# Fitting a nanobody to a bacterial MPN domain

A histidine projects from a helix of the target, a bacterial MPN domain-containing protein, offering a binder both a ring to pack against and a hydrogen-bond partner. Nearby runs a loop bearing proline, aspartate and tryptophan.

Target sequence: MTPTALFVPSAAFATMIGHMYDGYPLEACGLLIGSGQRVDRFVPCTNLSRSARVYTIDPKEHLRAERDADDAGREVIGVVHSHTHSEPYPSPTDVAQAPDPSWHYVIVSLKREAPETRSYRIVDGEISEEPIAVA

Starting nanobody: QLQLVESGGGLVQAGGSLRLSCTASGRTIYMGWFRQGPGKEREFVARIYWASGSTYYADSVKGRFTISRDNAKNTLYLQMNSLKSEDTAVYYCAATLTFTGVEPSYWDSWGKGTRVTVSS

Predicted structure:
């Protein structure tokens, strides 16, 4: 039994990783635009968080992404954020702040020399990993 | 700032139904309902992600309450069915522009509330 993969275009994946590194040593974040299990593009966002919670996407950027996605017949389908010094796995705070069970929750860990990227579904506080297919 | 105006509260018999409304002065990302019963702390009821309509409910109301929205009217609804005496509370409309959890402290804007009383 194989979970359905989240499909991410190579260009979007590269942009996502670059954005996470551009924010290092601070956590960076952005949004995934697409439909269902298919990402069309990554929207780099500004993290407004100061240390109180994991991350806070700039509301103006979030609203613009929603508007642009709707205009293109797409949706915001997920969020990406970095963990600069920990594993690519949702923290308790990530779970508490992830109340949309339809979203993909992608975490890029910058703990090691190479970035480690994982994708999760969070449904009623339950974490499950899904594969990422980059093409 | 976003302004939120609730309506639709009132007195209803146990087992009855009531629909709350909340009109927002502008666009938002999340909207939801909280409630505060007599002698209790404000507690989460339900929320909706405005763009997609994706919903999330507190366990105590799942299957009985339905949150929904009318995008054209900037209006949030809470349909409350099978009401119980423990549903008696002031119901607050809330909104947030951030991607936050269910705790009241994470919500940026609040209405003044509308009272719901469930009699036996």
């Amino acid at each position: 039994m194989t979970p359905t993969a989240l499909f991410v275009p190579s260009a979007a994946f590269a942009t996502m990783i670059g954005h996470m590194y551009d924010g290092y040593p601070l956590e960076a974040c952005g949004l995934l635009i697409g439909s269902g299990q298919r990402v069309d593009r990554f929207v780099p966002c500004t993290n407004l968080s100061r240390s109180a919670r994991v991350y806070t996407i700039d509301p103006k950027e979030h609203l613009r992404a929603e508007r642009d996605a709707d205009d293109a017949g797409r949706e915001v389908i997920g969020v990406v954020h970095s963990h600069t010094h920990s594993e690519p796995y949702p923290s308790p705070t990530d779970v508490a702040q992830a109340p949309d069970p339809s979203w993909h929750y992608v975490i890029v860990s910058l703990k090691r020399e190479a970035p480690e990227t994982r994708s999760y579904r969070i449904v009623d506080g339950e974490i499950s990993e899904e594969p990422i297919a980059v093409a | 700032q976003l302004q939120l105006v609730e309506s639709g509260g009132g007195l209803v018999q146990a087992g009855g139904s009531l629909r709350l409304s909340c009109t927002a002065s502008g666009r938002t990302i999340y909207m939801g309902w909280f409630r505060q019963g007599p002698g209790k702390e404000r507690e989460f009821v339900a929320r909706i992600y405005w763009a997609s309509g994706s919903t999330y409910y507190a366990d105590s109301v799942k299957g009985r309450f339905t949150i929904s929205r009318d995008n054209a009217k900037n209006t949030l609804y809470l349909q409350m069915n099978s009401l119980k005496s423990e549903d008696t509370a002031v119901y607050y409309c809330a909104a947030t522009l951030t991607f936050t959890g269910v705790e009241p402290s994470y919500w940026d804007s609040w209405g003044k509330g509308t009272r719901v009383t469930v009699s036996s």

All structures and binding changes here are computed, not measured. Numbering is sequential along each chain and follows no antibody scheme.

Initially, binder Tyr49 hydrogen-bonds to that histidine, His62, and to Glu66, while binder Phe99 lies against target Tyr55, Val79 and Trp103. Each step edits the best variant so far, the working design, and is compared with it.

## R47T

Can threonine stand in for binder Arg47? The edit is predicted to be deleterious and is dropped. Arginine lies against target Pro99 and hydrogen-bonds to its backbone, whereas the variant cannot be placed reliably. Threonine is probably too short to reach.

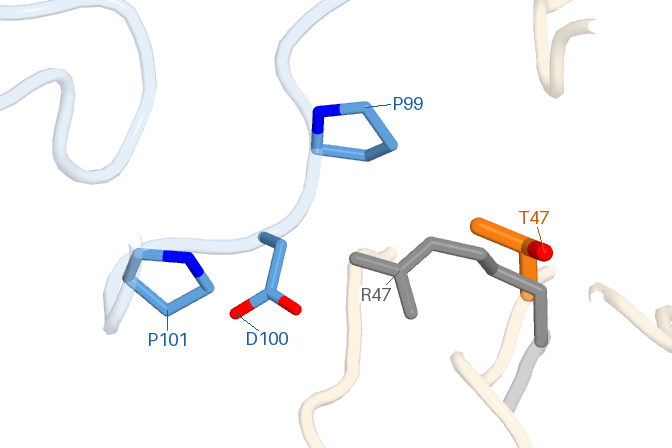
R47T beside target Pro99 and Asp100, with the old side chain gray, the new orange and target residues blue. Here and below, any dashes link polar atoms that lie close in one sampled model; only those that persist from model to model count as bonds in the text.

## S54A

What happens when binder Ser54 loses its hydroxyl? The modelled interface improves, and S54A is kept. A hydrogen bond to target Asp100 becomes simple packing, and binder Phe99 gains target Gln97. Binder Arg47 and Tyr49 lose some packing, and Lys62 its salt bridge to target Asp124. Perhaps serine's bond does not repay the cost of shedding water.

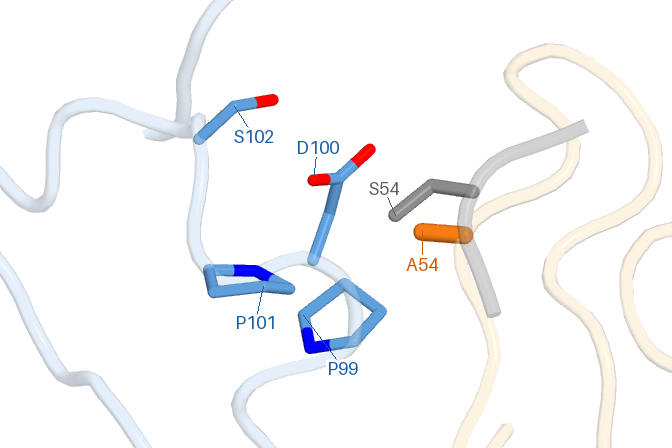
S54A beside target Asp100 and Pro101.

## F99L

How does leucine compare with binder Phe99? The edit is predicted to be neutral, so phenylalanine stays. The ring rests on target Gln97, while leucine meets His62 and Pro99, apparently an even trade between hydrophobic side chains.

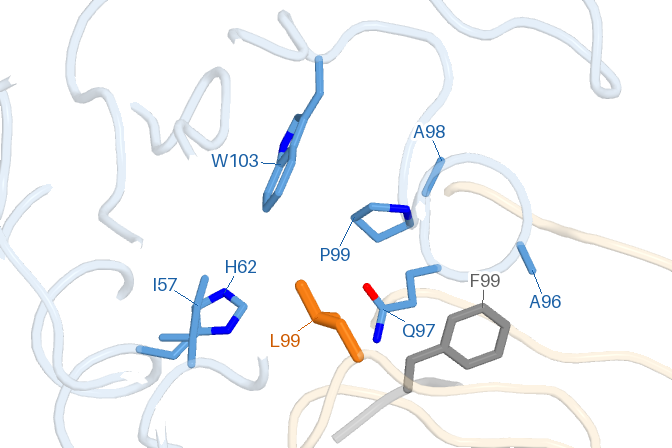
F99L among target His62, Gln97 and Pro99.

## F99T/G101V

What about threonine at binder position 99, with valine at 101? The pair underperforms in silico and is set aside. Phe99 touches target Gln97 and Gly101 has no stable partner, but the variant finds no convincing placement. Lost hydrophobic bulk or lost glycine flexibility could be responsible.

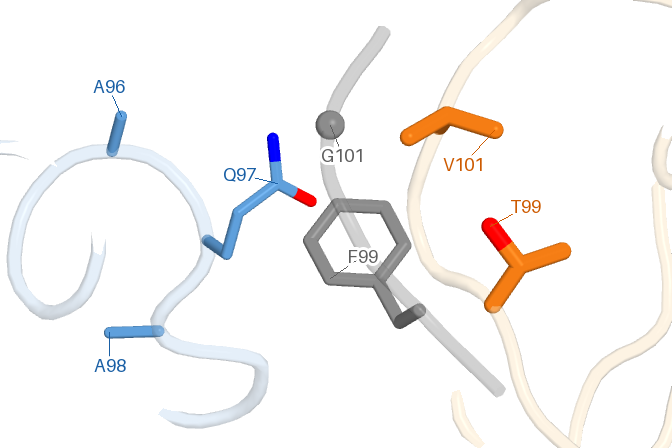
F99T/G101V near target Ala96, Gln97 and Ala98.

## Y30L/T100V

How does the binder respond to aliphatic replacements for Tyr30 and Thr100? It outperforms the working design in silico, and both edits carry forward. Tyr30 packs against target Pro99, which Leu30 only grazes. Val100 brushes target Gln97, as threonine does, and also Ala96. Meanwhile binder Phe99 gains target His62, Pro99 and Trp103, suggesting that the pair helps indirectly by letting that ring settle.

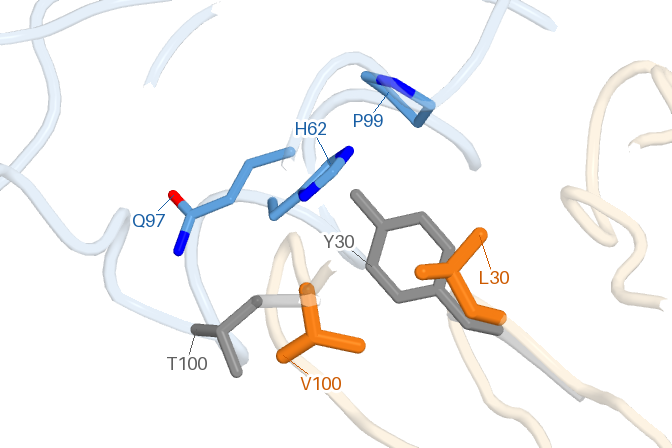
Y30L/T100V near target His62, Gln97 and Pro99.

## S52K/F99Y

What follows from lysine at binder position 52 and tyrosine at 99? The modelled interface deteriorates sharply, and neither is kept. Ser52 hydrogen-bonds to target Asp100, and Phe99 nestles among target His62, Gln97, Pro99 and Trp103. The variant has no dependable pose. Lysine may be too long, or tyrosine's hydroxyl costly to bury.

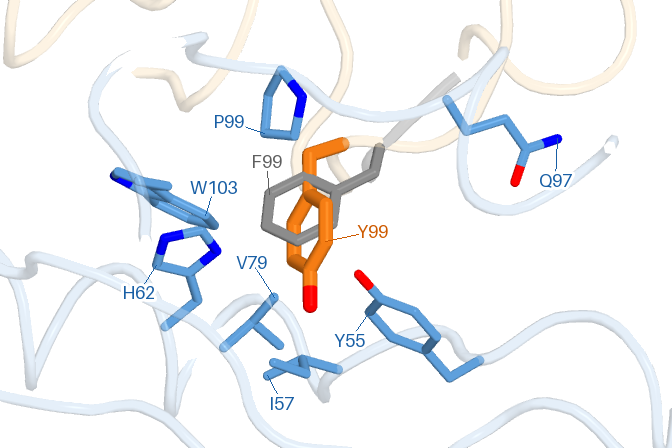
F99Y among target His62, Gln97, Pro99 and Trp103.

## Y49M/S52Y

Can the binder give up a tyrosine at 49 and take one at 52? This is predicted to be strongly deleterious and is discarded. Tyr49 hydrogen-bonds to target His62 and Glu66 and presses against His62, Pro99 and Trp103, while binder Ser52 bonds to target Asp100. The variant's placement is uncertain. Methionine lacks tyrosine's hydroxyl and flat face, and a ring at 52 may crowd the target loop.

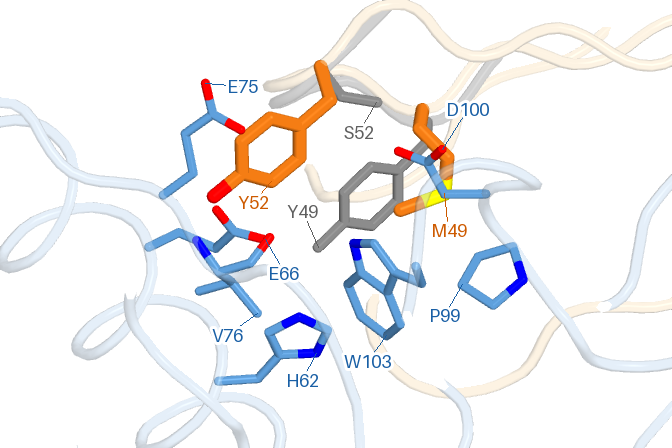
Y49M/S52Y laid onto the earlier design's pose, near target His62, Glu66 and Asp100.

## Y106E

Does replacing binder Tyr106 with glutamate matter? The edit is predicted to be beneficial and joins the working design. Tyrosine makes no lasting target contact, whereas glutamate hydrogen-bonds to Gln97. Carboxylates are good acceptors, so this added link plausibly explains the gain. Binder Phe99 also picks up target Tyr55.

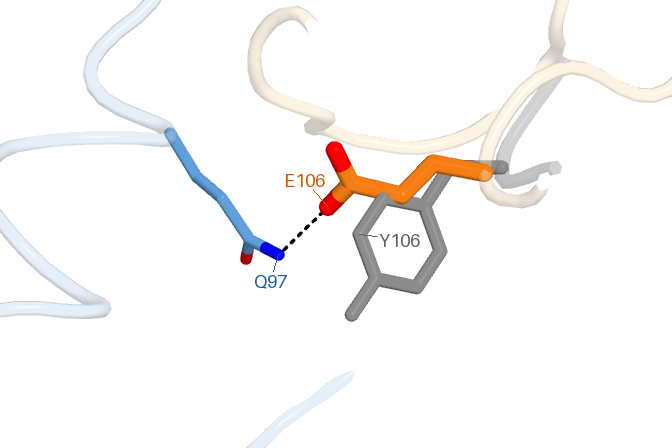
Y106E beside target Gln97.

## I29L/A51P

What do leucine at binder position 29 and proline at 51 do together? The modelled interface improves, and both are adopted. Before and after, position 29 lies against target His62 and Leu63, and position 51 against Glu66, so the contacts do not explain the result.

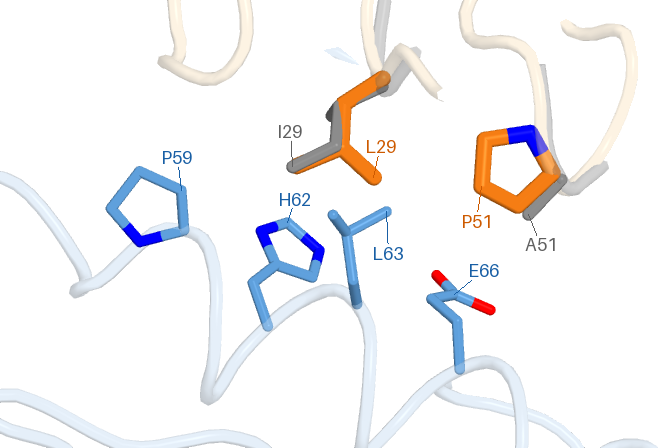
I29L/A51P near target His62, Leu63 and Glu66.

## P51A

What if binder Pro51 alone returns to alanine? The variant underperforms in silico by a wide margin, so proline stays. Both residues touch target Glu66. Proline restricts the backbone, and may hold this binder loop in a shape that suits the helix.

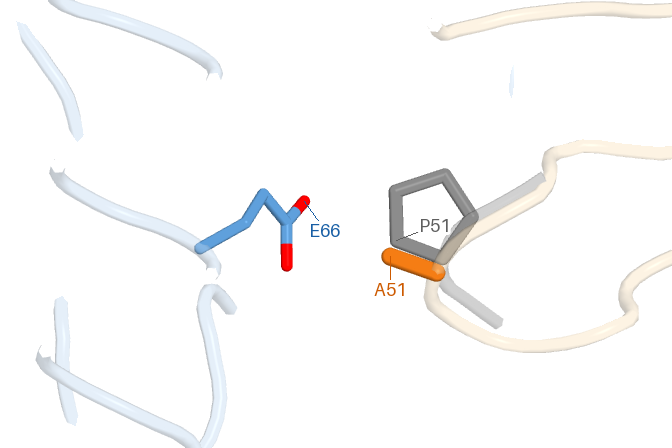
P51A beside target Glu66.

## L29W/L97R

How do larger side chains fare in place of binder Leu29 and Leu97? The pair is predicted to be highly deleterious, and both leucines remain. Leu29 covers target His62 and Leu63, and Leu97 covers Pro59, but no credible arrangement emerges for the variant. Tryptophan's bulk or arginine's charge may suit this largely nonpolar patch poorly.

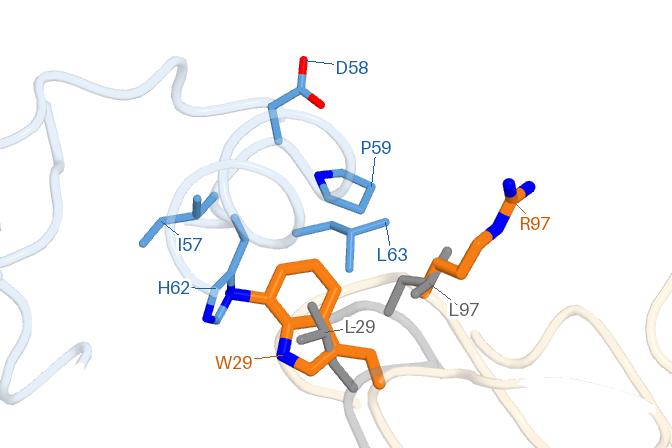
L29W/L97R near target Pro59, His62 and Leu63.

## A54H

Does histidine suit binder position 54? The modelled interface deteriorates greatly, and alanine is retained. Alanine simply touches target Asp100, while histidine also hydrogen-bonds to it and reaches Pro101. These extra contacts do not explain the loss. Since serine also trails alanine, a small nonpolar group seems to fit best.

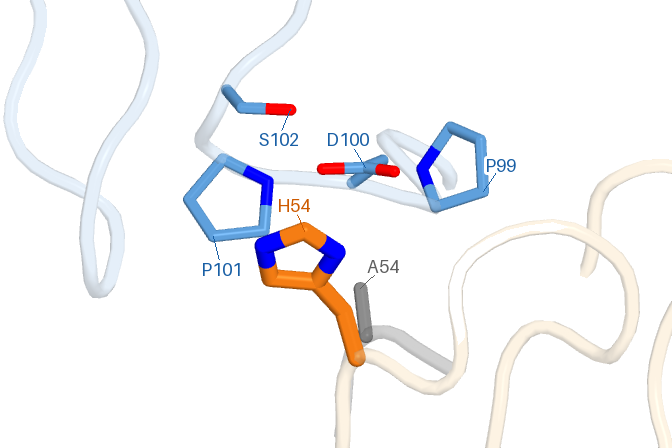
A54H beside target Asp100 and Pro101.

## L29T

Can threonine replace binder Leu29? It underperforms heavily in silico, leaving leucine in place. Both meet target His62 and Leu63, so the partners alone give no explanation. The shorter, more polar threonine presumably buries less hydrophobic surface.

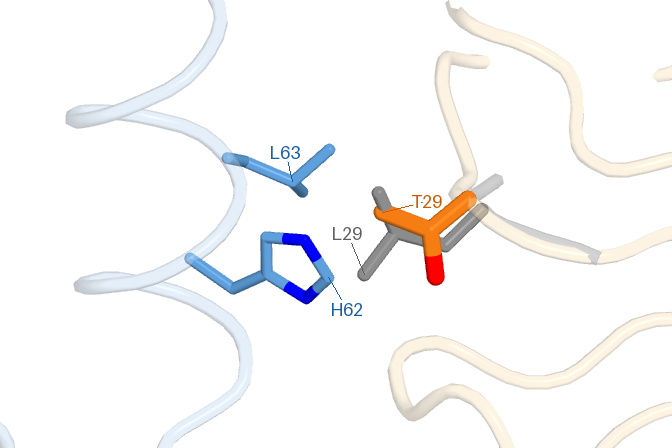
L29T beside target His62 and Leu63.

## R27A/G101N

What comes of alanine at binder position 27 and asparagine at 101? The pair is predicted to be neutral and is not carried forward. Arg27 sits near the similarly charged target Arg67, whereas alanine rests on Leu63. Gly101 skims target Ala96 and Gln97, while asparagine packs against Ala96 and bonds to its backbone. However, binder Arg47 and Glu106 lose their hydrogen bonds to target Ala98 and Gln97, respectively, so gains and losses may cancel.

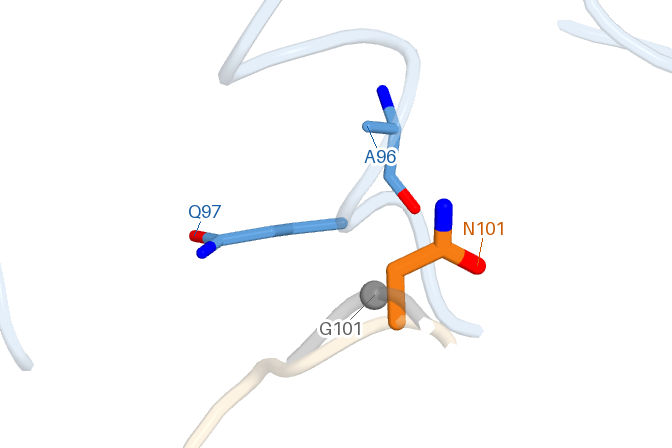
G101N beside target Ala96 and Gln97.

## L29I

Does side-chain branching matter at binder position 29? Isoleucine performs about the same in silico, and leucine stays. Either covers target His62 and Leu63, which supports proline as the main contributor in I29L/A51P.

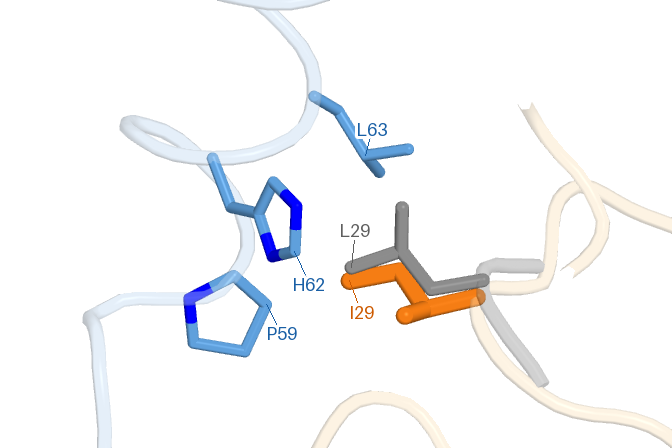
L29I near target Pro59, His62 and Leu63.

## What this target wants from a binder

The best design carries I29L/Y30L/A51P/S54A/T100V/Y106E. It far outperforms the start in silico, and its interface is predicted with confidence.

Final sequence: QLQLVESGGGLVQAGGSLRLSCTASGRTLLMGWFRQGPGKEREFVARIYWPSGATYYADSVKGRFTISRDNAKNTLYLQMNSLKSEDTAVYYCAATLTFVGVEPSEWDSWGKGTRVTVSS

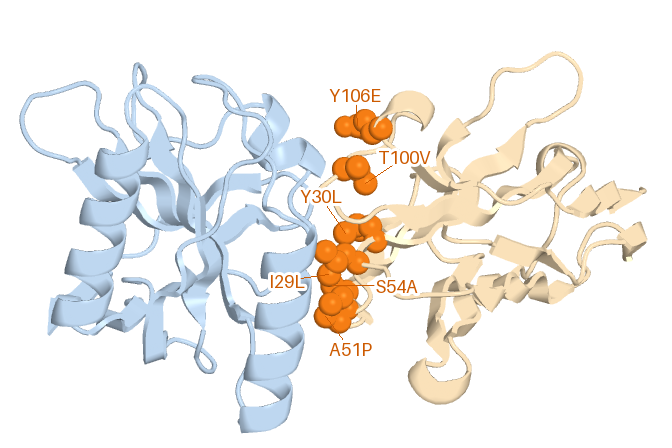
The final complex, with the target pale blue, the binder pale orange and side chains that differ from the start as orange spheres.

The predictions favor a center built on binder Tyr49, bonded to target His62 and Glu66, and a sizeable hydrophobic residue at 99, where phenylalanine contacts target Tyr55, Ile57, His62, Val79, Gln97, Pro99 and Trp103. Facing the helix, they favor leucine or isoleucine at binder position 29 and proline at 51, with Leu97 retained. Around target Gln97 to Asp100, they favor hydrogen bonds from binder Arg47 and Glu106, with Ser52 retained and a small alanine at 54. Binder Leu30 and Val100 are supported only as a pair.

The predictions argue against threonine at binder positions 29 or 47 and histidine at 54. Paired edits also caution, less specifically, against removing Tyr49, adding polarity at 99, or adding bulk or charge at 29, 52 and 97.